Student: How does a binder hold a surface that mixes greasy side chains, acidic groups and backbone that would otherwise hydrogen-bond to water? That is the problem on this putative response regulator from Leptospira, and our binder is a nanobody.

The target sequence: MTKKNILIVEDEPFLGLNIKQKIESFGFHVIAVVPSGDEAFQIVSEKVPDLILMDINLEGSLDGIETAESLREQFSVPVLFLTGFLDETSKQRINQNSSYAYLMKPFSTDQLKEAVTGFMV

The starting nanobody: QVQLVESGGGLVQAGGSLRLSCAASGFTGNFKVSGWYRQAPGKQRELVAAIFLGGNAYYGDSVKGRFTISRGNAKNTVYLQMNSLSVEDTAVYYCARGADGNINWTDEDVYDYWGQGTQVTVSS

Predicted structure:
């Protein structure tokens, strides 16, 4: 029995660990929690996860949507964005891609579980 | 401009089957979520099934194992296969579809477009 692999991209360390614990309690494997798009790219290049949980507002030169778009040039992996704010431009960018969805912060543990389970192939 | 048109409803005996179809026109993108709601007389409208563009599906407890939601070859069509129908399945069935990527599918606000409904009547 093979667990599904999830990459978490979140630059707030406490929040990243909290999400990891919840994801693991759902029965999934978190391959890493990374704070930036560059580190996410490194992880995905070594092992393509089944799902990326991506904070839109990342520190560094690329936001989460830019990171996902760059990854899509080489990899086919669904991305679930986690965000407290989503302007119309960002919403349109997400909505145009069949492999993207988003969940608004704050979210309950049940909302996260339904979103991750319902979106993963 | 976007219009959803349901078809396939009608009268069926208990134990029988129906297949509902929902065709969309006036929309050139991809729907992120597609679902079927139903409303029986005197009851609140309830989500029956929903499917995400990625293929995962949700089913209400009362229809699990009996109903199957699917997408057609044409991206603008979604189906609901209803098997082992009972009198309790009698309702108007509504197609609901959304382009918004908010993955909170039990919230009716994620569905941007609604059809006029098709009557399903199950006789004993």
């Amino acid at each position: 029995m093979t667990k599904k692999n999830i990459l978490i991209v979140e630059d707030e360390p406490f929040l990243g660990l909290n999400i990891k614990q919840k994801i693991e309690s759902f029965g999934f494997h978190v391959i890493a929690v990374v704070p930036s798009g560059d580190e996410a790219f490194q992880i995905v290049s070594e092992k393509v996860p089944d799902l990326i949980l991506m904070d839109i507002n990342l520190e560094g030169s690329l936001d989460g949507i830019e990171t996902a778009e760059s990854l899509r040039e080489q990899f086919s992996v669904p991305v679930l964005f986690l965000t407290g704010f989503l302007d119309e431009t960002s919403k349109q960018r997400i909505n145009q891609n069949s492999s993207y969805a988003y969940l608004m912060k704050p979210f309950s543990t049940d909302q996260l579980k339904e979103a991750v389970t319902g979106f993963m192939v | 401009q976007v219009q959803l048109v349901e078809s396939g409803g009608g009268l069926v005996q208990a134990g029988g089957s129906l297949r509902l179809s929902c065709a969309a026109s006036g929309f050139t993108g991809n729907f992120k979520v597609s679902g079927w709601y139903r409303q029986a007389p005197g009851k609140q409208r309830e989500l029956v099934a929903a499917i995400f563009l990625g293929g995962n599906a949700y089913y209400g407890d009362s229809v699990k194992g009996r109903f199957t939601i699917s997408r057609g070859n044409a991206k603008n069509t979604v189906y609901l296969q209803m098997n082992s129908l009972s009198v309790e399945d009698t309702a108007v069935y509504y197609c609901a579809r959304g382009a918004d990527g908010n993955i909170n599918w039990t919230d009716e606000d994620v569905y941007d477009y609604w059809g006029q409904g098709t009557q399903v009547t199950v006789s004993s």

Tutor: Every structure and binding outcome here is a computed prediction, not a measurement. Numbering runs sequentially along each chain rather than by an antibody scheme. Each trial makes replacements in the current lead, initially the starting nanobody, which has no reliable placement on the target.

Student: If the A99Y variant were made, would it lose grip on the target?

Tutor: Yes, its grip is predicted to loosen. This replacement puts a large aromatic ring in CDR3, the third binding loop. Neither version settles into a trustworthy pose, so contacts cannot explain the loss. Alanine stays.

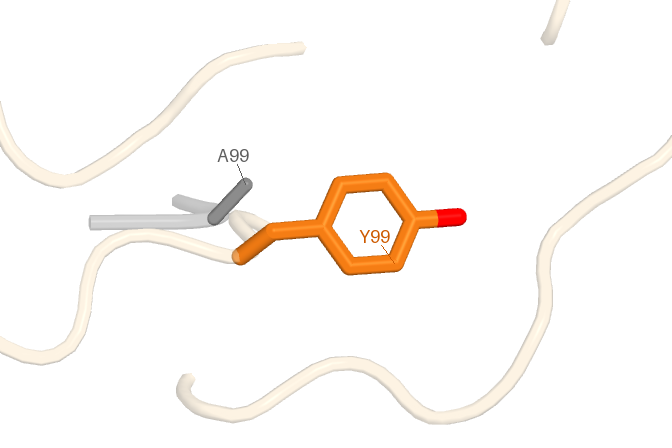
A99Y, with the old side chain gray and the new one orange; target residues, blue in close-ups, are too distant to appear here. The close-ups each come from a single predicted structure, whose polar contacts are dashed; the text goes by what most predictions agree on, which may be fewer bonds.

Student: Does I103L cost us anything in binding?

Tutor: No, predicted binding holds about level, so the current lead stays. There is now a pose to read, though. In CDR3, the binder's Leu103 rests against the target's Ala101, Ala115 and Phe119, and its backbone hydrogen-bonds to that of target Tyr102, as neighboring strands do.

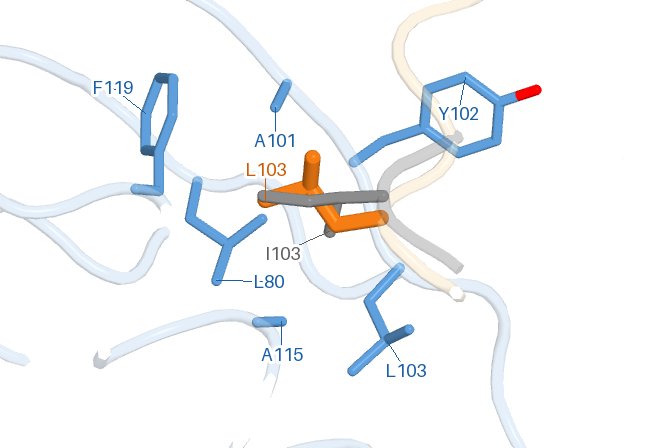
I103L with target Leu80, Ala101, Tyr102, Leu103, Ala115 and Phe119.

Student: Should K32R together with I103L bind worse than the current lead?

Tutor: No, it is predicted to bind better, and both replacements carry forward. The binder's Arg32, in CDR1, hydrogen-bonds to the backbone of target Asn97 and Tyr100, while the leucine again meets both alanines and pairs with Tyr102. Since I103L alone is neutral, arginine probably supplies the gain, at least alongside leucine. Its branched tip can reach several carbonyls more readily than lysine's amine.

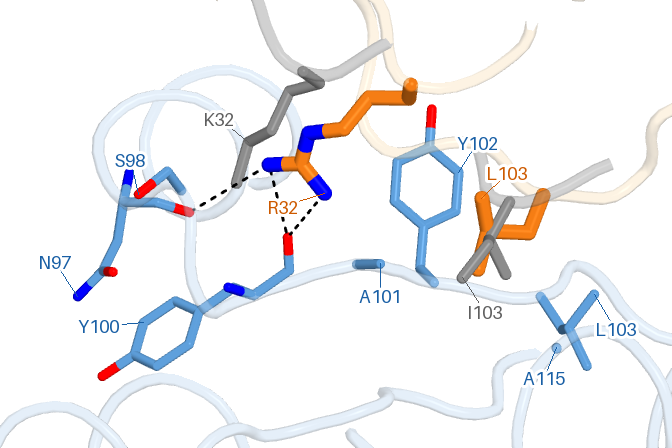
K32R and I103L with target residues including Asn97, Tyr100, Ala101, Tyr102 and Ala115.

Student: Should I prioritize N104S when choosing binders to make?

Tutor: No, predicted binding falls. The binder's Asn104, in CDR3, lies against target Leu103 and Met104 and hydrogen-bonds to the Met104 backbone. Serine only grazes them, apparently too short to make that bond. The bond from binder Thr106 to target Gln111 also disappears.

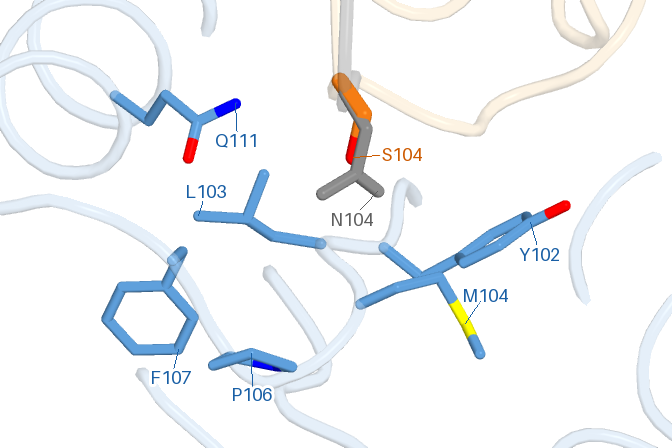
N104S with target residues including Leu103, Met104 and Gln111.

Student: Does N56R with N102Q compromise binding?

Tutor: Yes, the pair is predicted to weaken it. In CDR2, the binder's Asn56 touches target Thr117 and Gly118; arginine keeps Gly118 and forms a salt bridge with target Glu114. In CDR3, Gln102 adds target Met104 to the Tyr102 contact that asparagine makes. Yet binder Thr106 again loses its bond to Gln111. Attractive new contacts need not improve a design, and neither replacement can be blamed alone.

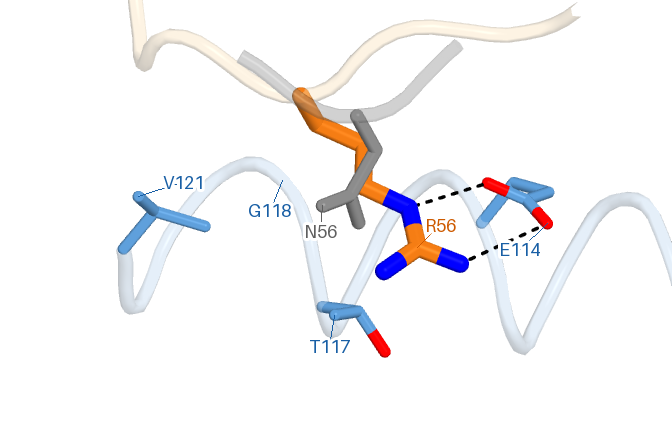
N56R with target Glu114, Thr117, Gly118 and Val121.

Student: Up, down or flat: how does W105F affect binding?

Tutor: Up, by a large predicted margin, making this the current lead. Tryptophan at this CDR3 position only brushes target Gln111 and Glu114, whereas phenylalanine sits against both. CDR2 engages too: the binder's Phe52 meets Glu114, its Asn56 bonds to that residue's backbone, and its Tyr58 meets target Asp110. The smaller ring plausibly lets both loops settle against this helix.

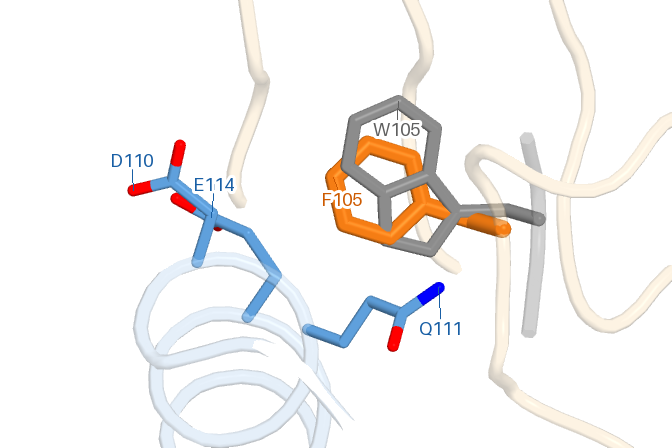
W105F with target Asp110, Gln111 and Glu114.

Student: Would an A57T variant lose its grip?

Tutor: No, its modelled grip stays about the same. Alanine and threonine at this CDR2 position both make only glancing contact with target Glu114, so the added hydroxyl and methyl seem to have little to do. The current lead keeps alanine.

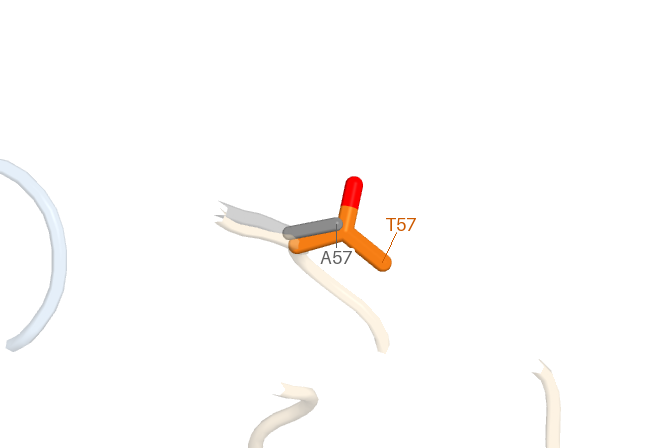
A57T, with no target residue near enough to draw.

Student: Does L103D cost us anything in binding to the target?

Tutor: Yes, a great deal of predicted binding. The binder's Leu103 nestles against target Ala101 and Ala115 and pairs with the backbone of target Tyr102. With aspartate, the nanobody has no dependable placement, so there are no new contacts to read. Burying a charge on this nonpolar patch probably costs too much, since the acid would shed its water without gaining a partner.

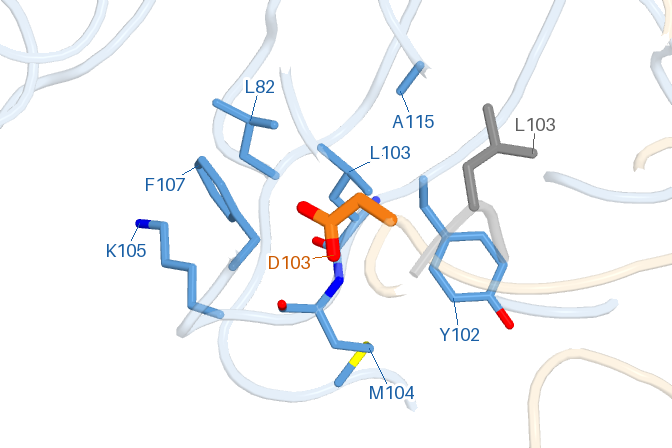
L103D, with the variant laid onto the earlier design's pose beside target residues including Leu82, Tyr102, Leu103, Phe107 and Ala115.

Student: Should N56R on its own bind worse than the current lead?

Tutor: Yes, far worse in the prediction. The binder's Asn56 now hydrogen-bonds to both the backbone and side chain of target Glu114. Arginine gives up those bonds and lies against target Thr117 and Gly118, with no salt bridge this time. Binder Tyr58 also leaves target Asp110, and binder Asn104 loses a bond to target Gln111. A compact amide seems to fit better than a long cation, even beside an acid.

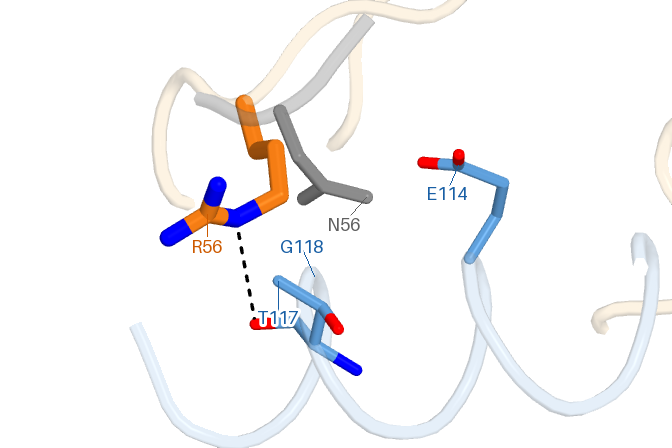
N56R with target Glu114, Thr117 and Gly118.

Student: Should I prioritize F52W?

Tutor: No, computed binding falls steeply. The binder's Phe52 leans on target Glu114, but tryptophan meets Gly118, farther along the helix. Although some contacts form at that end, binder Tyr58 loses target Asp110 and binder Phe105 loses target Gln111. The larger ring may push the nanobody out of register.

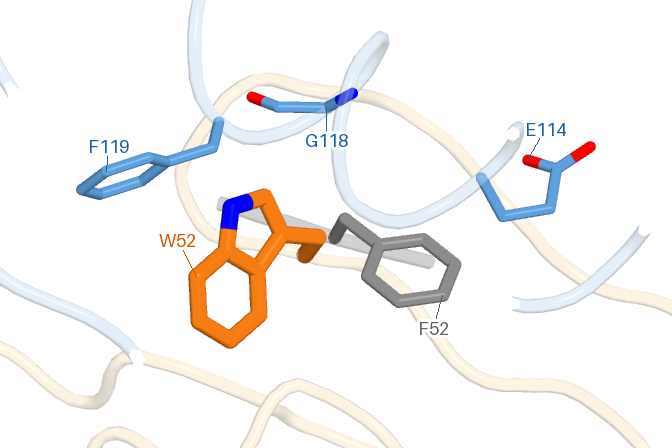
F52W with target Glu114, Gly118 and Phe119.

Student: Does N56R combined with N104S compromise binding relative to the current lead?

Tutor: Yes, predicted binding is far weaker. The binder's Arg56 forfeits the bonds to target Glu114, while its Ser104 forfeits those to target Met104 and Gln111. The binder's Tyr58 and Phe105 lose helix contacts as well. Each replacement is unfavorable in its own trial, and combining them brings no rescue.

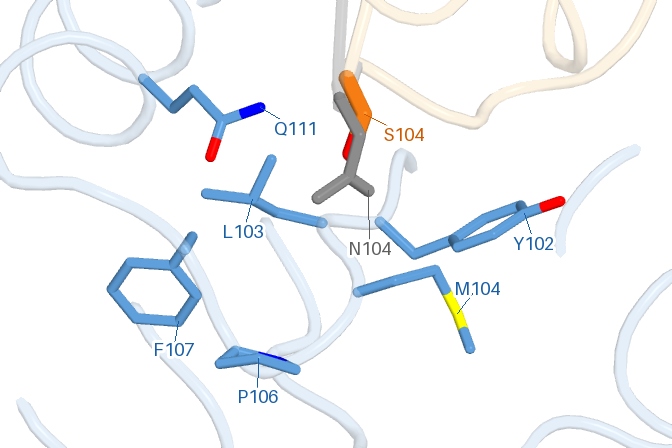
N104S with target Tyr102, Leu103, Met104, Pro106, Phe107 and Gln111.

Student: Up, down or flat for N104Q?

Tutor: Down, in the prediction. Glutamine preserves the packing and the bond to the target's Met104 backbone, but not the bond to Gln111. The binder's Phe52 and Asn56 also slip from target Glu114 toward Gly118. With serine apparently too short and glutamine too long, asparagine's reach seems to matter.

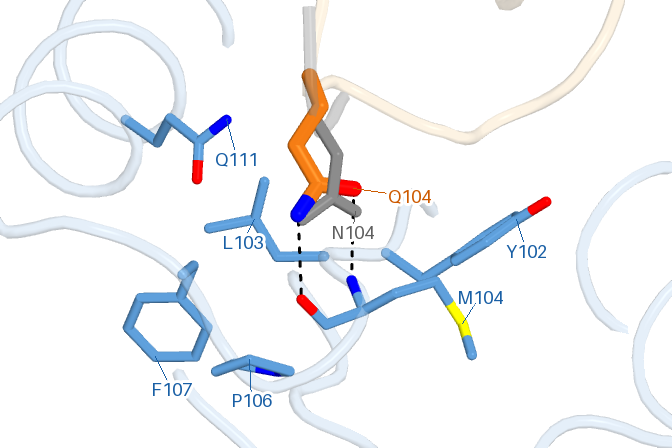
N104Q with target residues including Leu103, Met104 and Gln111.

Student: If L103W were made, would its grip loosen?

Tutor: Yes, its grip is expected to loosen sharply. Tryptophan retains leucine's contacts and backbone pairing, and extends to target Gly118 and Phe119. However, the binder's Phe52 and Asn56 lose their hold on target Glu114. The extra bulk probably buys local contact at the expense of CDR2's seating.

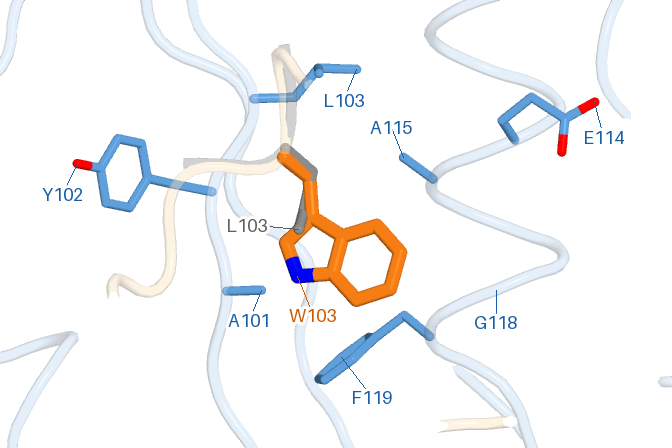
L103W with target residues including Ala101, Ala115, Gly118 and Phe119.

Student: Does D107E cost us any binding?

Tutor: No, computed binding is about unchanged. Either acid at this CDR3 position just skims target Gln111, so lengthening it while keeping the charge seems to matter little. Aspartate stays.

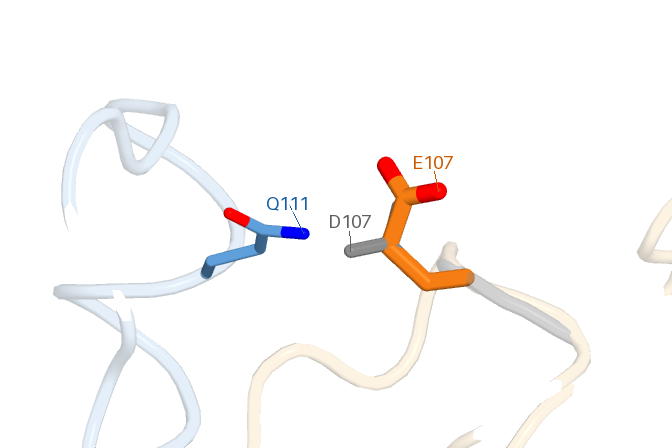
D107E with target Gln111.

Student: Should the G98I variant bind worse than the current lead?

Tutor: No, it is predicted to bind better and becomes the current lead. Neither glycine nor isoleucine at this CDR3 position touches the target consistently. Nearby, binder Asp100 trades hydrogen bonds to target Asn95 and Tyr102 for packing against Asn95, which doesn't explain the gain. Replacing flexible glycine might steady the loop, but that is conjecture.

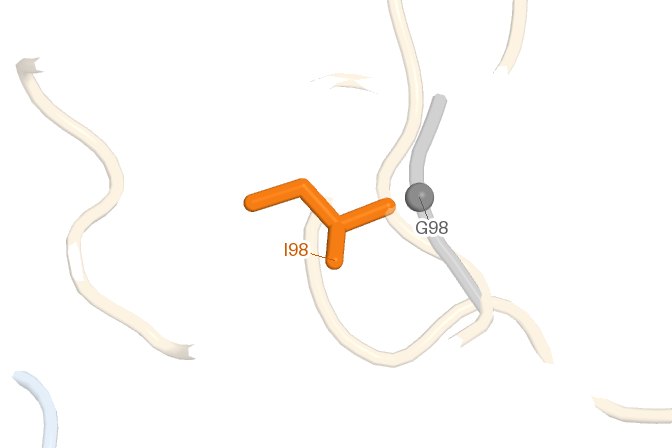
G98I, with no target residue close enough to show.

Student: Should Y58N with F105L be a priority to make?

Tutor: No, it is expected to bind far worse. The binder's Tyr58 covers target Asp110 and Glu114, whereas asparagine offers a bond to the Glu114 backbone. Binder Phe105 covers target Gln111 and Glu114, whereas leucine scarcely reaches Glu114. Binder Phe52 and Asn56 also drift from that glutamate. Losing flat rings along the helix probably hurts, though their shares cannot be separated.

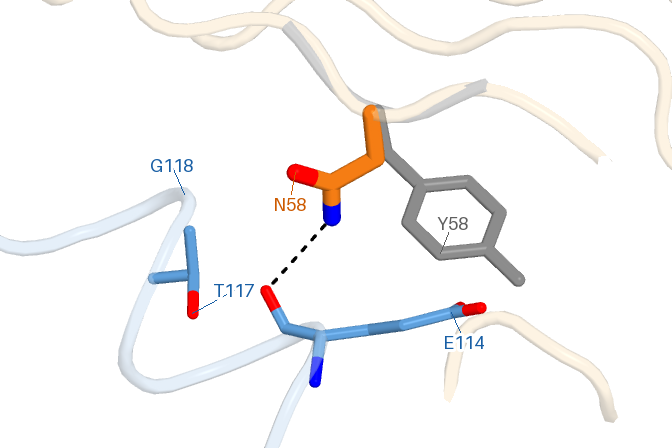
Y58N, with the old binder laid onto the new pose beside target Glu114, Thr117 and Gly118.

Student: Does T106H compromise binding?

Tutor: Yes, modelled binding falls. The binder's Thr106, in CDR3, touches and hydrogen-bonds to target Gln111. Histidine bonds to target Glu114 instead, and binder Phe52 and Asn56 lose that residue, perhaps through competition. Binder Arg32 gains contacts with target Asn97 and Ser98, evidently without compensating.

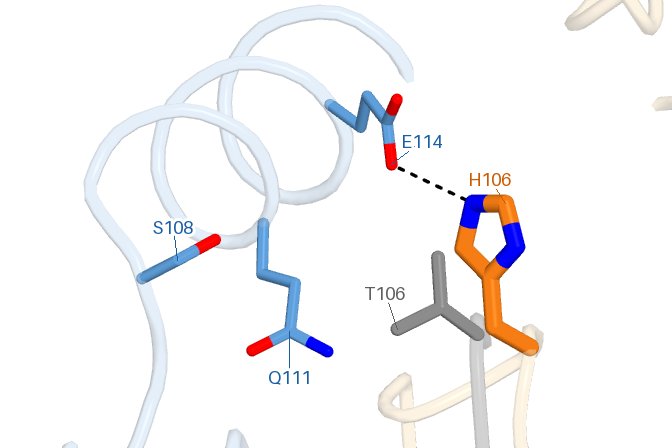
T106H with target Ser108, Gln111 and Glu114.

Student: Which design comes out best overall?

Tutor: The one carrying K32R, G98I, I103L and W105F. It is predicted to bind far better than the start, with a confidently modelled interface.

Its sequence: QVQLVESGGGLVQAGGSLRLSCAASGFTGNFRVSGWYRQAPGKQRELVAAIFLGGNAYYGDSVKGRFTISRGNAKNTVYLQMNSLSVEDTAVYYCARIADGNLNFTDEDVYDYWGQGTQVTVSS

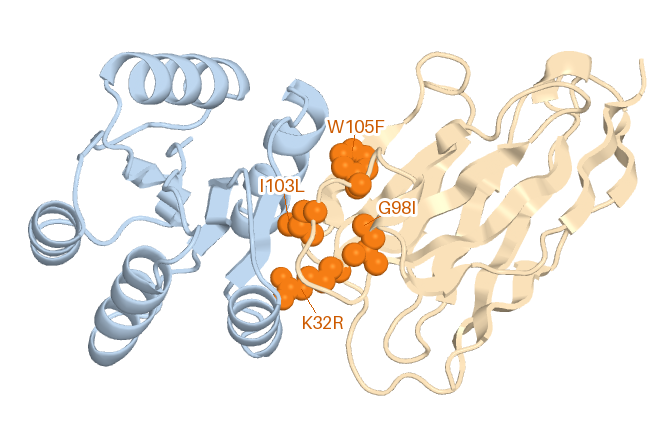
The whole final complex, with the target pale blue, the binder pale orange and side chains that differ from the start as orange spheres.

Student: So what does this target want from a binder?

Tutor: The predictions favor a CDR3 whose Gly101 and Leu103 pair with the backbone of target Tyr102. Binder position 103 suits a medium hydrophobic side chain, rather than an acid or a bulky ring. They favor asparagine at binder positions 56 and 104, the first bonding to target Glu114 and the second to Met104 and Gln111. The binder's Phe52, Tyr58 and Phe105 lie along the helix, its Thr106 holds target Gln111, and its Arg32 reaches target backbone. Ile98 seems to help the binder indirectly, while its positions 57 and 107 tolerate the modest changes tried.

They disfavor tryptophan at binder positions 52, 103 and 105, arginine at 56, and a shorter or longer side chain at 104. Above all, they weigh against replacements that gain a local contact while drawing CDR2 away from the target's Asp110 and Glu114.